The nanobody covered a patch of the Escherichia coli phosphatase NudJ made of one face of a helix, where a tryptophan sat among charged side chains, together with the loop after it and neighbouring loops and strands.

Target sequence: MFKPHVTVACVVHAEGKFLVVEETINGKALWNQPAGHLEADETLVEAAARELWEETGISAQPQHFIRMHQWIAPDKTPFLRFLFAIELEQICPTQPHDSDIDCCRWVSAEEILQASNLRSPLVAESIRCYQSGQRYPLEMIGDFNWPFTKGVI

Starting nanobody: EVKLVESGGGLVQPGGSLRLSCAASGRTSSIFVTGWYRQTPGKQRDLVAGIFSAGRTIYGDSVKGRFTISRDNTKNTVYLQMNSLKPEDTAVYYCAATKLGTGRTGNPEYWGQGTQVTVSS

A model of the two together, with the target as the first chain:
Amino acid sequence: MFKPHVTVACVVHAEGKFLVVEETINGKALWNQPAGHLEADETLVEAAARELWEETGISAQPQHFIRMHQWIAPDKTPFLRFLFAIELEQICPTQPHDSDIDCCRWVSAEEILQASNLRSPLVAESIRCYQSGQRYPLEMIGDFNWPFTKGVI
Amino acid sequence: EVKLVESGGGLVQPGGSLRLSCAASGRTSSIFVTGWYRQTPGKQRDLVAGIFSAGRTIYGDSVKGRFTISRDNTKNTVYLQMNSLKPEDTAVYYCAATKLGTGRTGNPEYWGQGTQVTVSS
């Protein structure tokens, strides 16, 4: 059975800066948006808020959907990546709770677009999508509760 | 507007177990994550475990596999089951709650008074 990985990511913006998380992978400090896998028993929007909190300590939820990227990693792993926008009123301190995250940084779009240490090309692509003005209501991603209880089928 | 009351701390031998309880009252419907934090003298409070309103859980690396956070929504109570306790688990344990907000840091808005857990022979 074909089962792509489902991930969420957030473009977090405040005062003209964007939030990145820094993680050391194979001895290299790489930048990414706050991001992670959808887990059981949560919606995509809930996963985005959870990953943001785990990786940065920021308590906020997505305000808009930007884009879903369907992609295949170099190792052939298939992904569906749901990208959200989070606008904050001001730059705030961070406190990662995930030990894999070294730190967080507030950086300009230009710094991201010129960086040589991005986790993947999707980090820059996410900034470009944000700058293009792509914003969709969260209602586009609807919840549906299956009306059966265990053992009714 | 949220009050948190911890219980269940105490003295236990290495390898033992304790169950901490955090009873919440007040306007609890806006809580995004409830967590247990611990603090040793001279150090910052570290996240031990958290439970999100949707039910997902998070654990600190040093307690993963030994501690379990759970919630009873009928009692508005969050539990921390601590098994296979080690001397390095000795700390004051705090229950804390964070509301979903617009860019708040990881510092919870609401804290309990703390309960001492001591693991020694």
């Amino acid at each position: 059975m074909f089962k792509p990985h489902v991930t969420v990511a957030c473009v977090v913006h405040a005062e003209g800066k964007f939030l990145v998380v820094e993680e050391t992978i194979n001895g290299k400090a790489l930048w990414n948006q706050p991001a992670g896998h959808l887990e059981a028993d949560e919606t995509l929007v809930e996963a985005a808020a959870r990953e943001l909190w785990e990786e940065t300590g920021i308590s906020a939820q997505p305000q808009h959907f930007i884009r879903m990227h369907q992609w295949i990693a170099p190792d052939k792993t298939p992904f569906l990546r749901f990208l959200f926008a989070i606008e904050l009123e001001q730059i705030c301190p961070t406190q990662p709770h995930d030990s894999d995250i070294d730190c967080c940084r507030w950086v300009s779009a230009e710094e991201i677009l010129q960086a040589s240490n991005l986790r993947s090309p999707l980090v820059a692509e996410s900034i470009r999508c944000y700058q293009s003005g792509q914003r969709y209501p969260l209602e586009m991603i609807g919840d549906f509760n299956w009306p059966f209880t265990k053992g009714v089928i | 507007e949220v009050k948190l009351v911890e219980s269940g701390g105490g003295l236990v031998q290495p390898g033992g177990s304790l169950r901490l309880s955090c009873a919440a009252s007040g306007r609890t419907s806006s809580i995004f994550v409830t967590g247990w934090y611990r603090q040793t003298p001279g150090k910052q409070r570290d996240l031990v475990a958290g439970i999100f309103s949707a039910g997902r859980t998070i654990y600190g690396d040093s307690v993963k596999g030994r501690f379990t956070i759970s919630r009873d929504n009928t009692k508005n109570t969050v539990y921390l089951q601590m098994n296979s306790l080690k001397p390095e688990d000795t700390a004051v344990y705090y229950c804390a709650a964070t509301k979903l907000g617009t860019g708040r840091t990881g510092n919870p808005e609401y804290w309990g008074q703390g309960t001492q857990v001591t693991v020694s022979s």

All the structures and outcomes here were computational predictions, and none was measured in an experiment. Residues are numbered sequentially along each chain, without an antibody scheme. Every replacement was made in the binder and judged against the parent sequence, the best design up to that point.

Trial 1 combined L100F and G106N in CDR3. Leu100 had rested against target Ala60 and Gln61, and Gly106 had shared a backbone hydrogen bond with target Gly57. The variant was predicted to bind much more weakly. Phe100 kept only Gln61, Asn106 leaned on target Gly57 and Gln95 without that bond, and binder Gly101 lost its backbone pairing with target Ser59. The extra bulk probably disturbed the loop's fit.

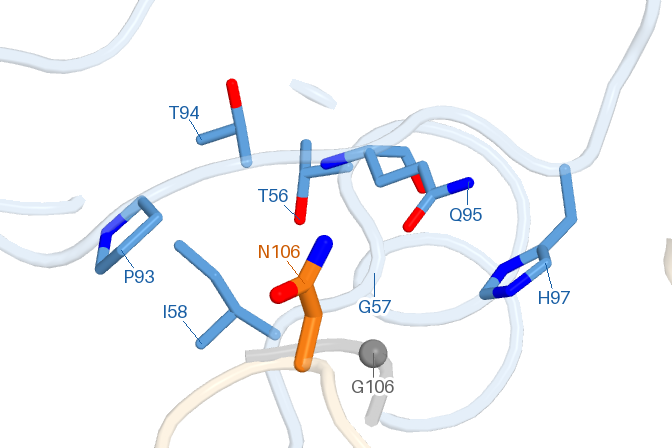
G106N near target Gly57 and Gln95, with the old residue gray, the new one orange and the target blue. These views use one predicted model apiece and draw its polar contacts as dashes; a bond that most other predictions lack is treated as absent in the text.

Trial 2 paired F52Y with L100Y. Phe52, in CDR2, had covered target Arg50, Trp53 and Glu54 on the helix, while Leu100 met target Ala60 and Gln61. Together they were expected to hurt badly. No reliable binding arrangement emerged, so the contacts could not say why.

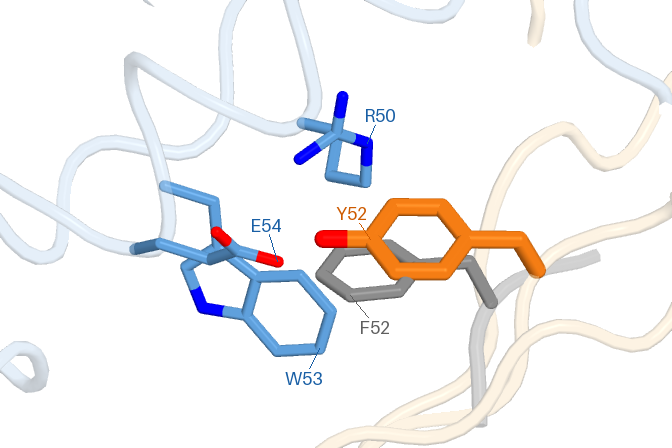
F52Y beside target Arg50, Trp53 and Glu54.

Trial 3 introduced F32W and G103V. Phe32 of CDR1 had sat on target Ala49 and Trp53, and Gly103 of CDR3 had skimmed the target around Ser59 and Leu88. The pair was predicted to be very harmful. The complex could not be modelled confidently, and either larger residue may have crowded the interface.

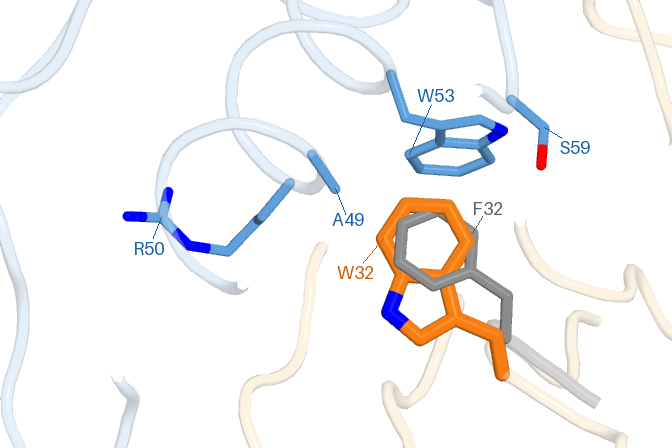
F32W with target Ala49, Arg50, Trp53 and Ser59.

Trial 4 joined F52Y, over the target helix, to K99F in CDR3, where the lysine's backbone had bonded to target Ser59. This design was predicted to bind more tightly and became the parent sequence. Tyr52 kept the helix packing and added a hydrogen bond to target Glu54, while Phe99 retained the backbone bond. The nanobody shifted, bringing its Arg45 to target Gln95 and its Asn107 to target Ser59. Either replacement could have contributed, but the result pointed to L100Y as the likelier problem in trial 2.

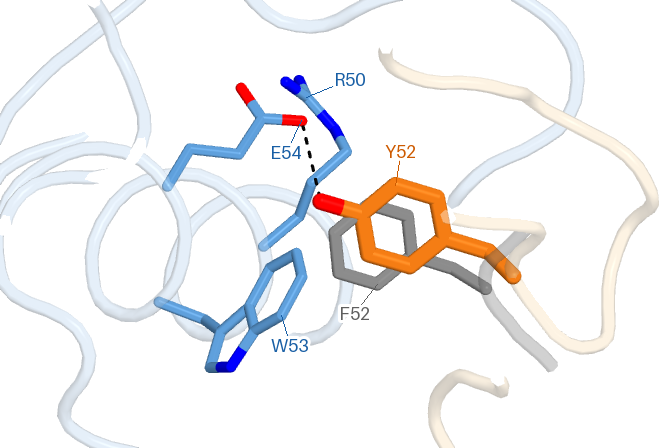
F52Y against target Arg50, Trp53 and Glu54.

Trial 5 tested L100D alone, at a leucine now lying on target Ala49 and Ala60. It was expected to reduce affinity sharply. No dependable pose remained, plausibly because two alanines offer a carboxylate nothing in return for the water it sheds.

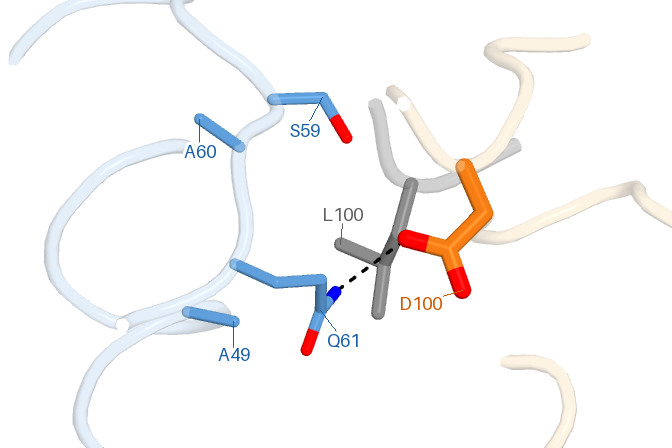
L100D near target Ala49, Ser59, Ala60 and Gln61.

Trial 6 made R56E and G106S. Arg56 of CDR2 had lain against target Glu39 and bonded to the backbone of target Ala40, close to the like charge of target Arg50. Gly106 only grazed target Ser59. The variant was predicted to bind far more weakly and could not be placed with confidence. Facing Glu39 with another acid may have outweighed any relief near Arg50, though the serine could also have mattered.

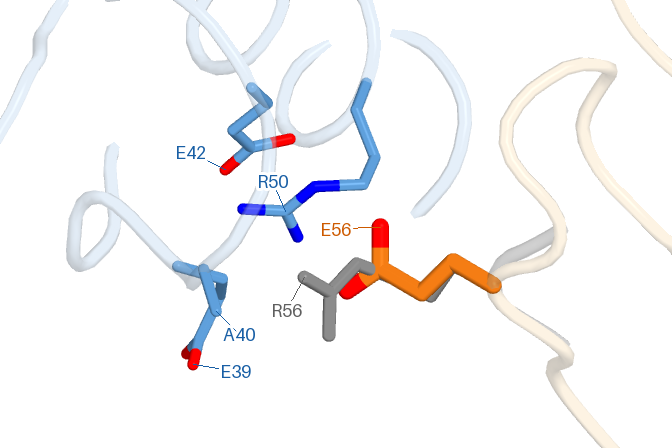
R56E laid onto the parent's pose, with target Glu39, Ala40, Glu42 and Arg50.

Trial 7 was G101T, at a CDR3 glycine paired backbone to backbone with target Ser59. The replacement was predicted to be helpful and was carried forward. Thr101 extended the pairing to target Gln61, while binder Leu100 settled onto Ser59 and binder Thr102 onto Gln61. A beta-branched residue probably favored the extended backbone that such pairing needs.

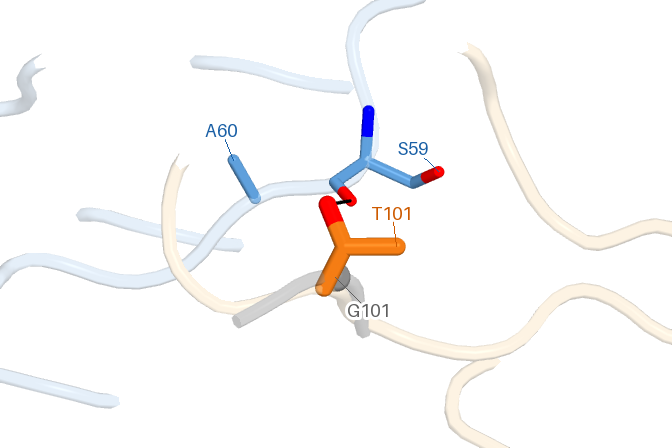
G101T alongside target Ser59 and Ala60.

Trial 8 made T105Y in CDR3, where the threonine had scarcely reached target Glu89. Predicted binding hardly changed, and the parent sequence stayed. Tyr105 lay on target Gln90, Cys92 and Pro93, but binder Asn107 left target Ile58, perhaps cancelling the gain.

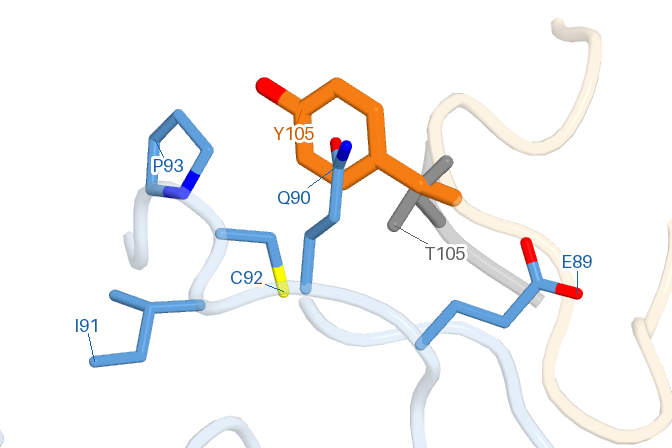
T105Y with target Glu89 through Pro93.

Trial 9 combined R56E with T105P. The arginine had contacted target Glu39, Ala40 and Arg50, and the threonine had brushed target Glu89. These replacements were expected to hurt severely, and they left no trustworthy pose. Suspicion fell again on the charge reversal, although it was never tested alone and proline could have distorted CDR3.

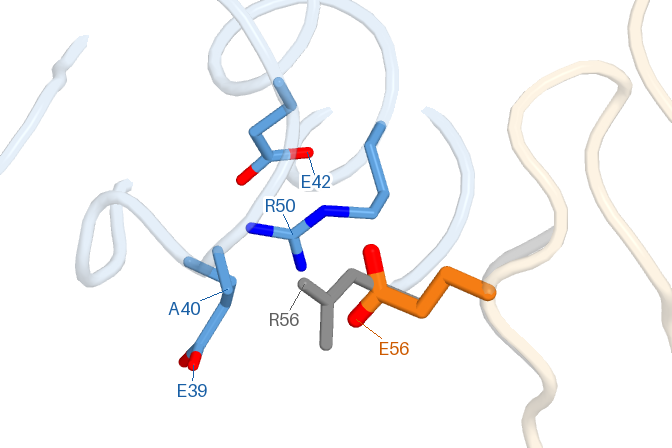
R56E superimposed on the parent's pose, near target Glu39, Ala40, Glu42 and Arg50.

Trial 10, F32Y, added a hydroxyl to the ring nestled among target Ala49, Arg50 and Trp53. It was predicted to be strongly harmful. Tyr32 exchanged that packing for a hydrogen bond to the Arg50 backbone, and binder Asn107 lost contacts with target Ser59. A new salt bridge from binder Arg56 to target Glu42 did not compensate. The site seemed to suit a nonpolar ring no larger than phenylalanine.

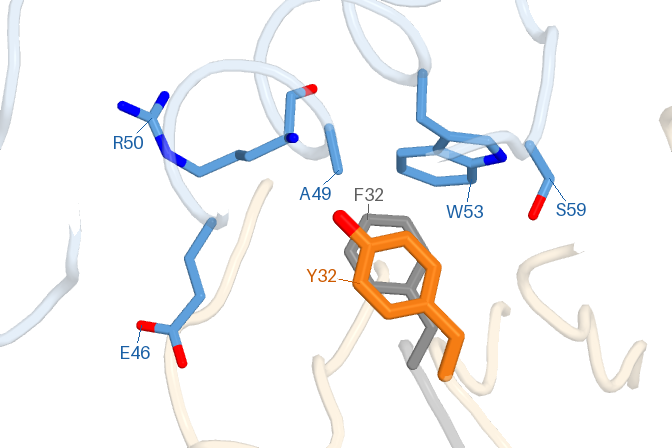
F32Y among target Ala49, Arg50, Trp53 and Ser59.

Trial 11 tried R104H at a CDR3 position that had only fringed target Leu88 and Glu89. It was predicted to be harmless but no improvement, and was not kept. His104 remained just as peripheral, which probably explained the tolerance, even though binder Asn107 lost contacts with target Gly57 and Ile58.

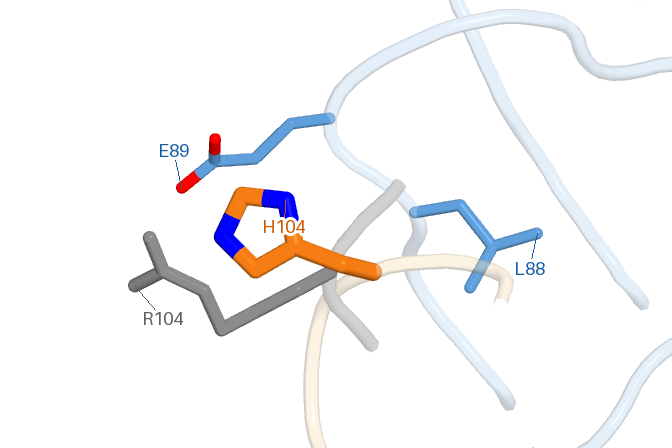
R104H near target Leu88 and Glu89.

Trial 12 brought together Y52W and G103V. Tyr52 had covered the helix and bonded to target Glu54, whereas Gly103 hovered near target Gln63, Glu87 and Leu88. The pair was expected to reduce affinity greatly. Without a credible model of the complex, neither could be singled out.

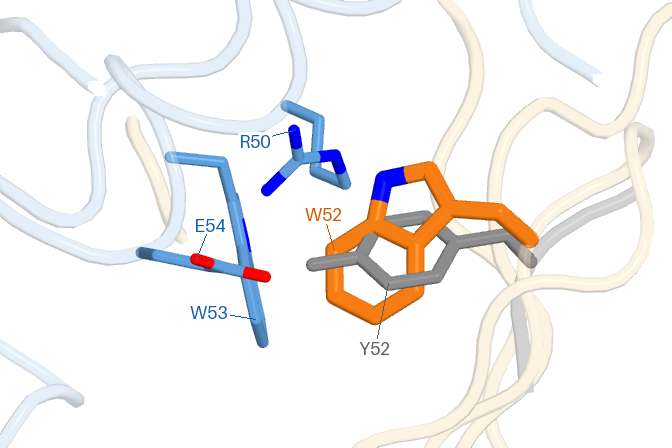
Y52W beside target Arg50, Trp53 and Glu54.

Trial 13 took Y52W by itself, replacing the ring that lay on target Arg50, Trp53 and Glu54. Much weaker binding was again predicted, with no settled pose. Tryptophan was therefore enough to do the damage, presumably because the indole was too broad and could not reproduce the hydroxyl's bond.

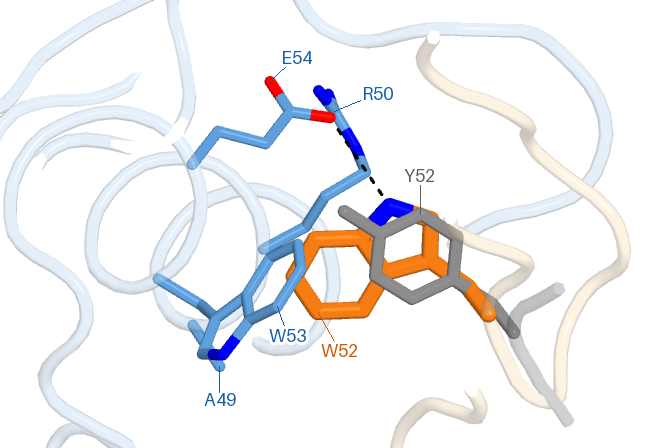
Y52W with target Ala49, Arg50, Trp53 and Glu54.

Trial 14 made G103R, at the glycine loosely facing target Gln63, Glu87 and Leu88. The change was expected to be neutral, and the parent sequence stood. Arg103 merely grazed target Glu89, and binder Leu100 took over from Thr102 against target Gln61. The long side chain likely pointed into solvent.

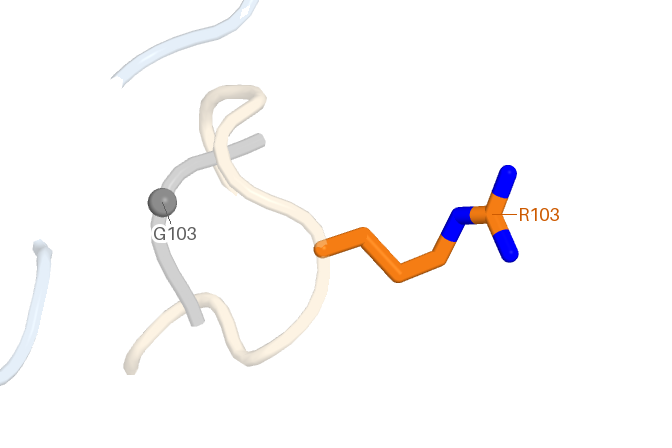
G103R with the old binder laid onto the new pose and no target residue close enough to draw.

Trial 15 paired I58L in CDR2 with T101I. Binder Ile58 had touched target Glu54, and Thr101 had paired with target Ser59 and Gln61. The variant was predicted to bind about as well as its parent and was set aside. Leu58 also reached target Trp53, but Ile101 paired only with Ser59, and binder Asn107 loosened its hold on that loop. Gains and losses may have balanced.

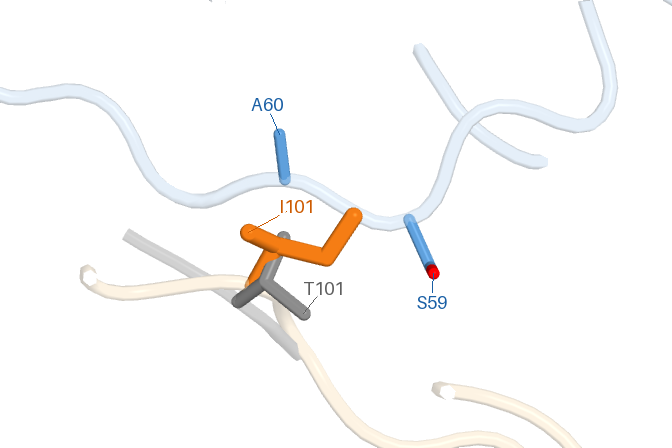
T101I next to target Ser59 and Ala60.

Trial 16 combined V33I and Y52H. Val33 of CDR1 had met target Trp53, and Tyr52 had spanned target Arg50, Trp53 and Glu54. The combination was predicted to be very harmful. Ile33 kept its contact, but His52 lost Glu54, and the nanobody shifted so that its Phe32 left Trp53. The shorter ring was a plausible cause, though the larger isoleucine could have contributed.

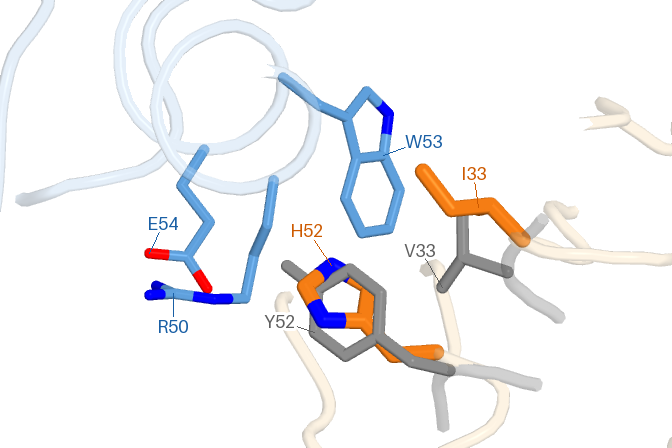
Y52H and V33I with target Arg50, Trp53 and Glu54.

Trial 17 made V33L and Y52N at those same two neighbours of target Trp53. A large drop in affinity was expected. No convincing pose was found, perhaps because asparagine could not replace a ring's broad surface or because leucine fitted poorly.

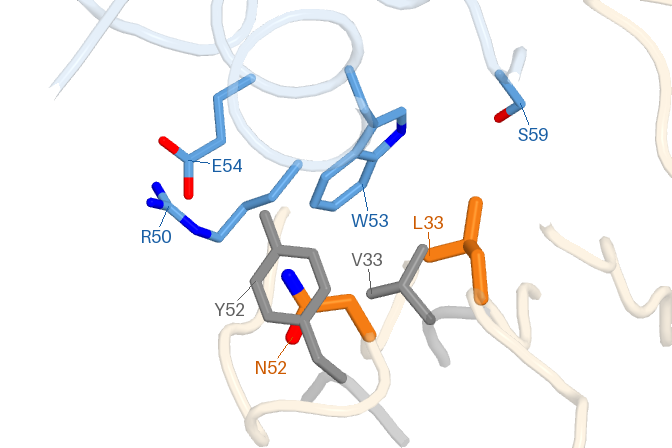
Y52N and V33L near target Arg50, Trp53, Glu54 and Ser59.

Trial 18 placed T98I and P108I at the two ends of CDR3. Both old residues had lightly touched target Ser59, and Thr98 also approached target Trp53. The pair was expected to enhance affinity and was kept. Ile98 pressed against Trp53, Ile108 stayed marginal, and binder Tyr37 gained target His97, although binder Thr102 and Asn107 lost some packing. More nonpolar cover for the tryptophan was a reasonable explanation, but removing the proline may also have helped.

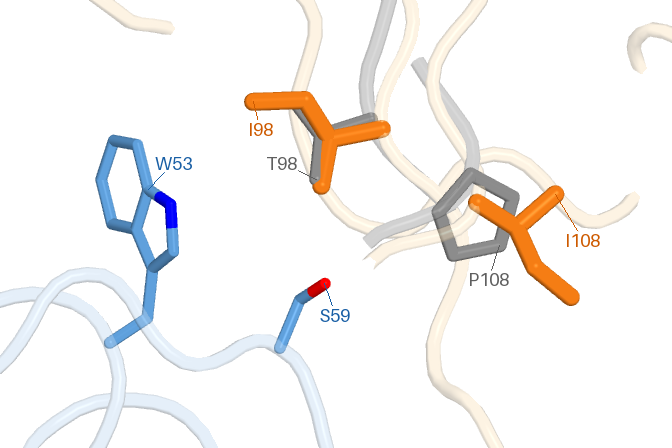
T98I and P108I with target Trp53 and Ser59.

The best design carried F52Y, T98I, K99F, G101T and P108I. Its interface was modelled with confidence, and it was predicted to bind far more tightly than the starting nanobody.

Final sequence: EVKLVESGGGLVQPGGSLRLSCAASGRTSSIFVTGWYRQTPGKQRDLVAGIYSAGRTIYGDSVKGRFTISRDNTKNTVYLQMNSLKPEDTAVYYCAAIFLTTGRTGNIEYWGQGTQVTVSS

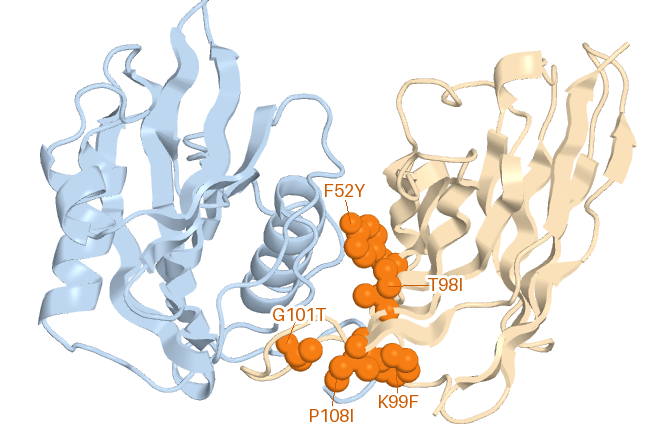
The final complex, with the target pale blue, the binder pale orange and the side chains that differ from the start as orange spheres.

The predictions favored a snug, largely nonpolar surround for target Trp53, built from binder Phe32, Val33, Leu47, Tyr52 and Ile98, with the tyrosine also bonding to target Glu54. Beside it, they favored a CDR3 that followed the target loop from Gly57 to Gln61, using leucine at 100 for packing and Phe99, Thr101 and Asn107 for hydrogen bonds, mostly involving backbone. Arginine at binder position 56 appeared worth keeping near target Glu39.

The clearest things to avoid in the binder were tyrosine at 32, tryptophan at 52 and aspartate at 100. Tryptophan at 32, smaller polar residues at 52, glutamate at 56, aromatics at 100 and replacements of Gly106 were also disfavored, though only tested in pairs. Single replacements at binder positions 103 to 105, on the rim, made little predicted difference.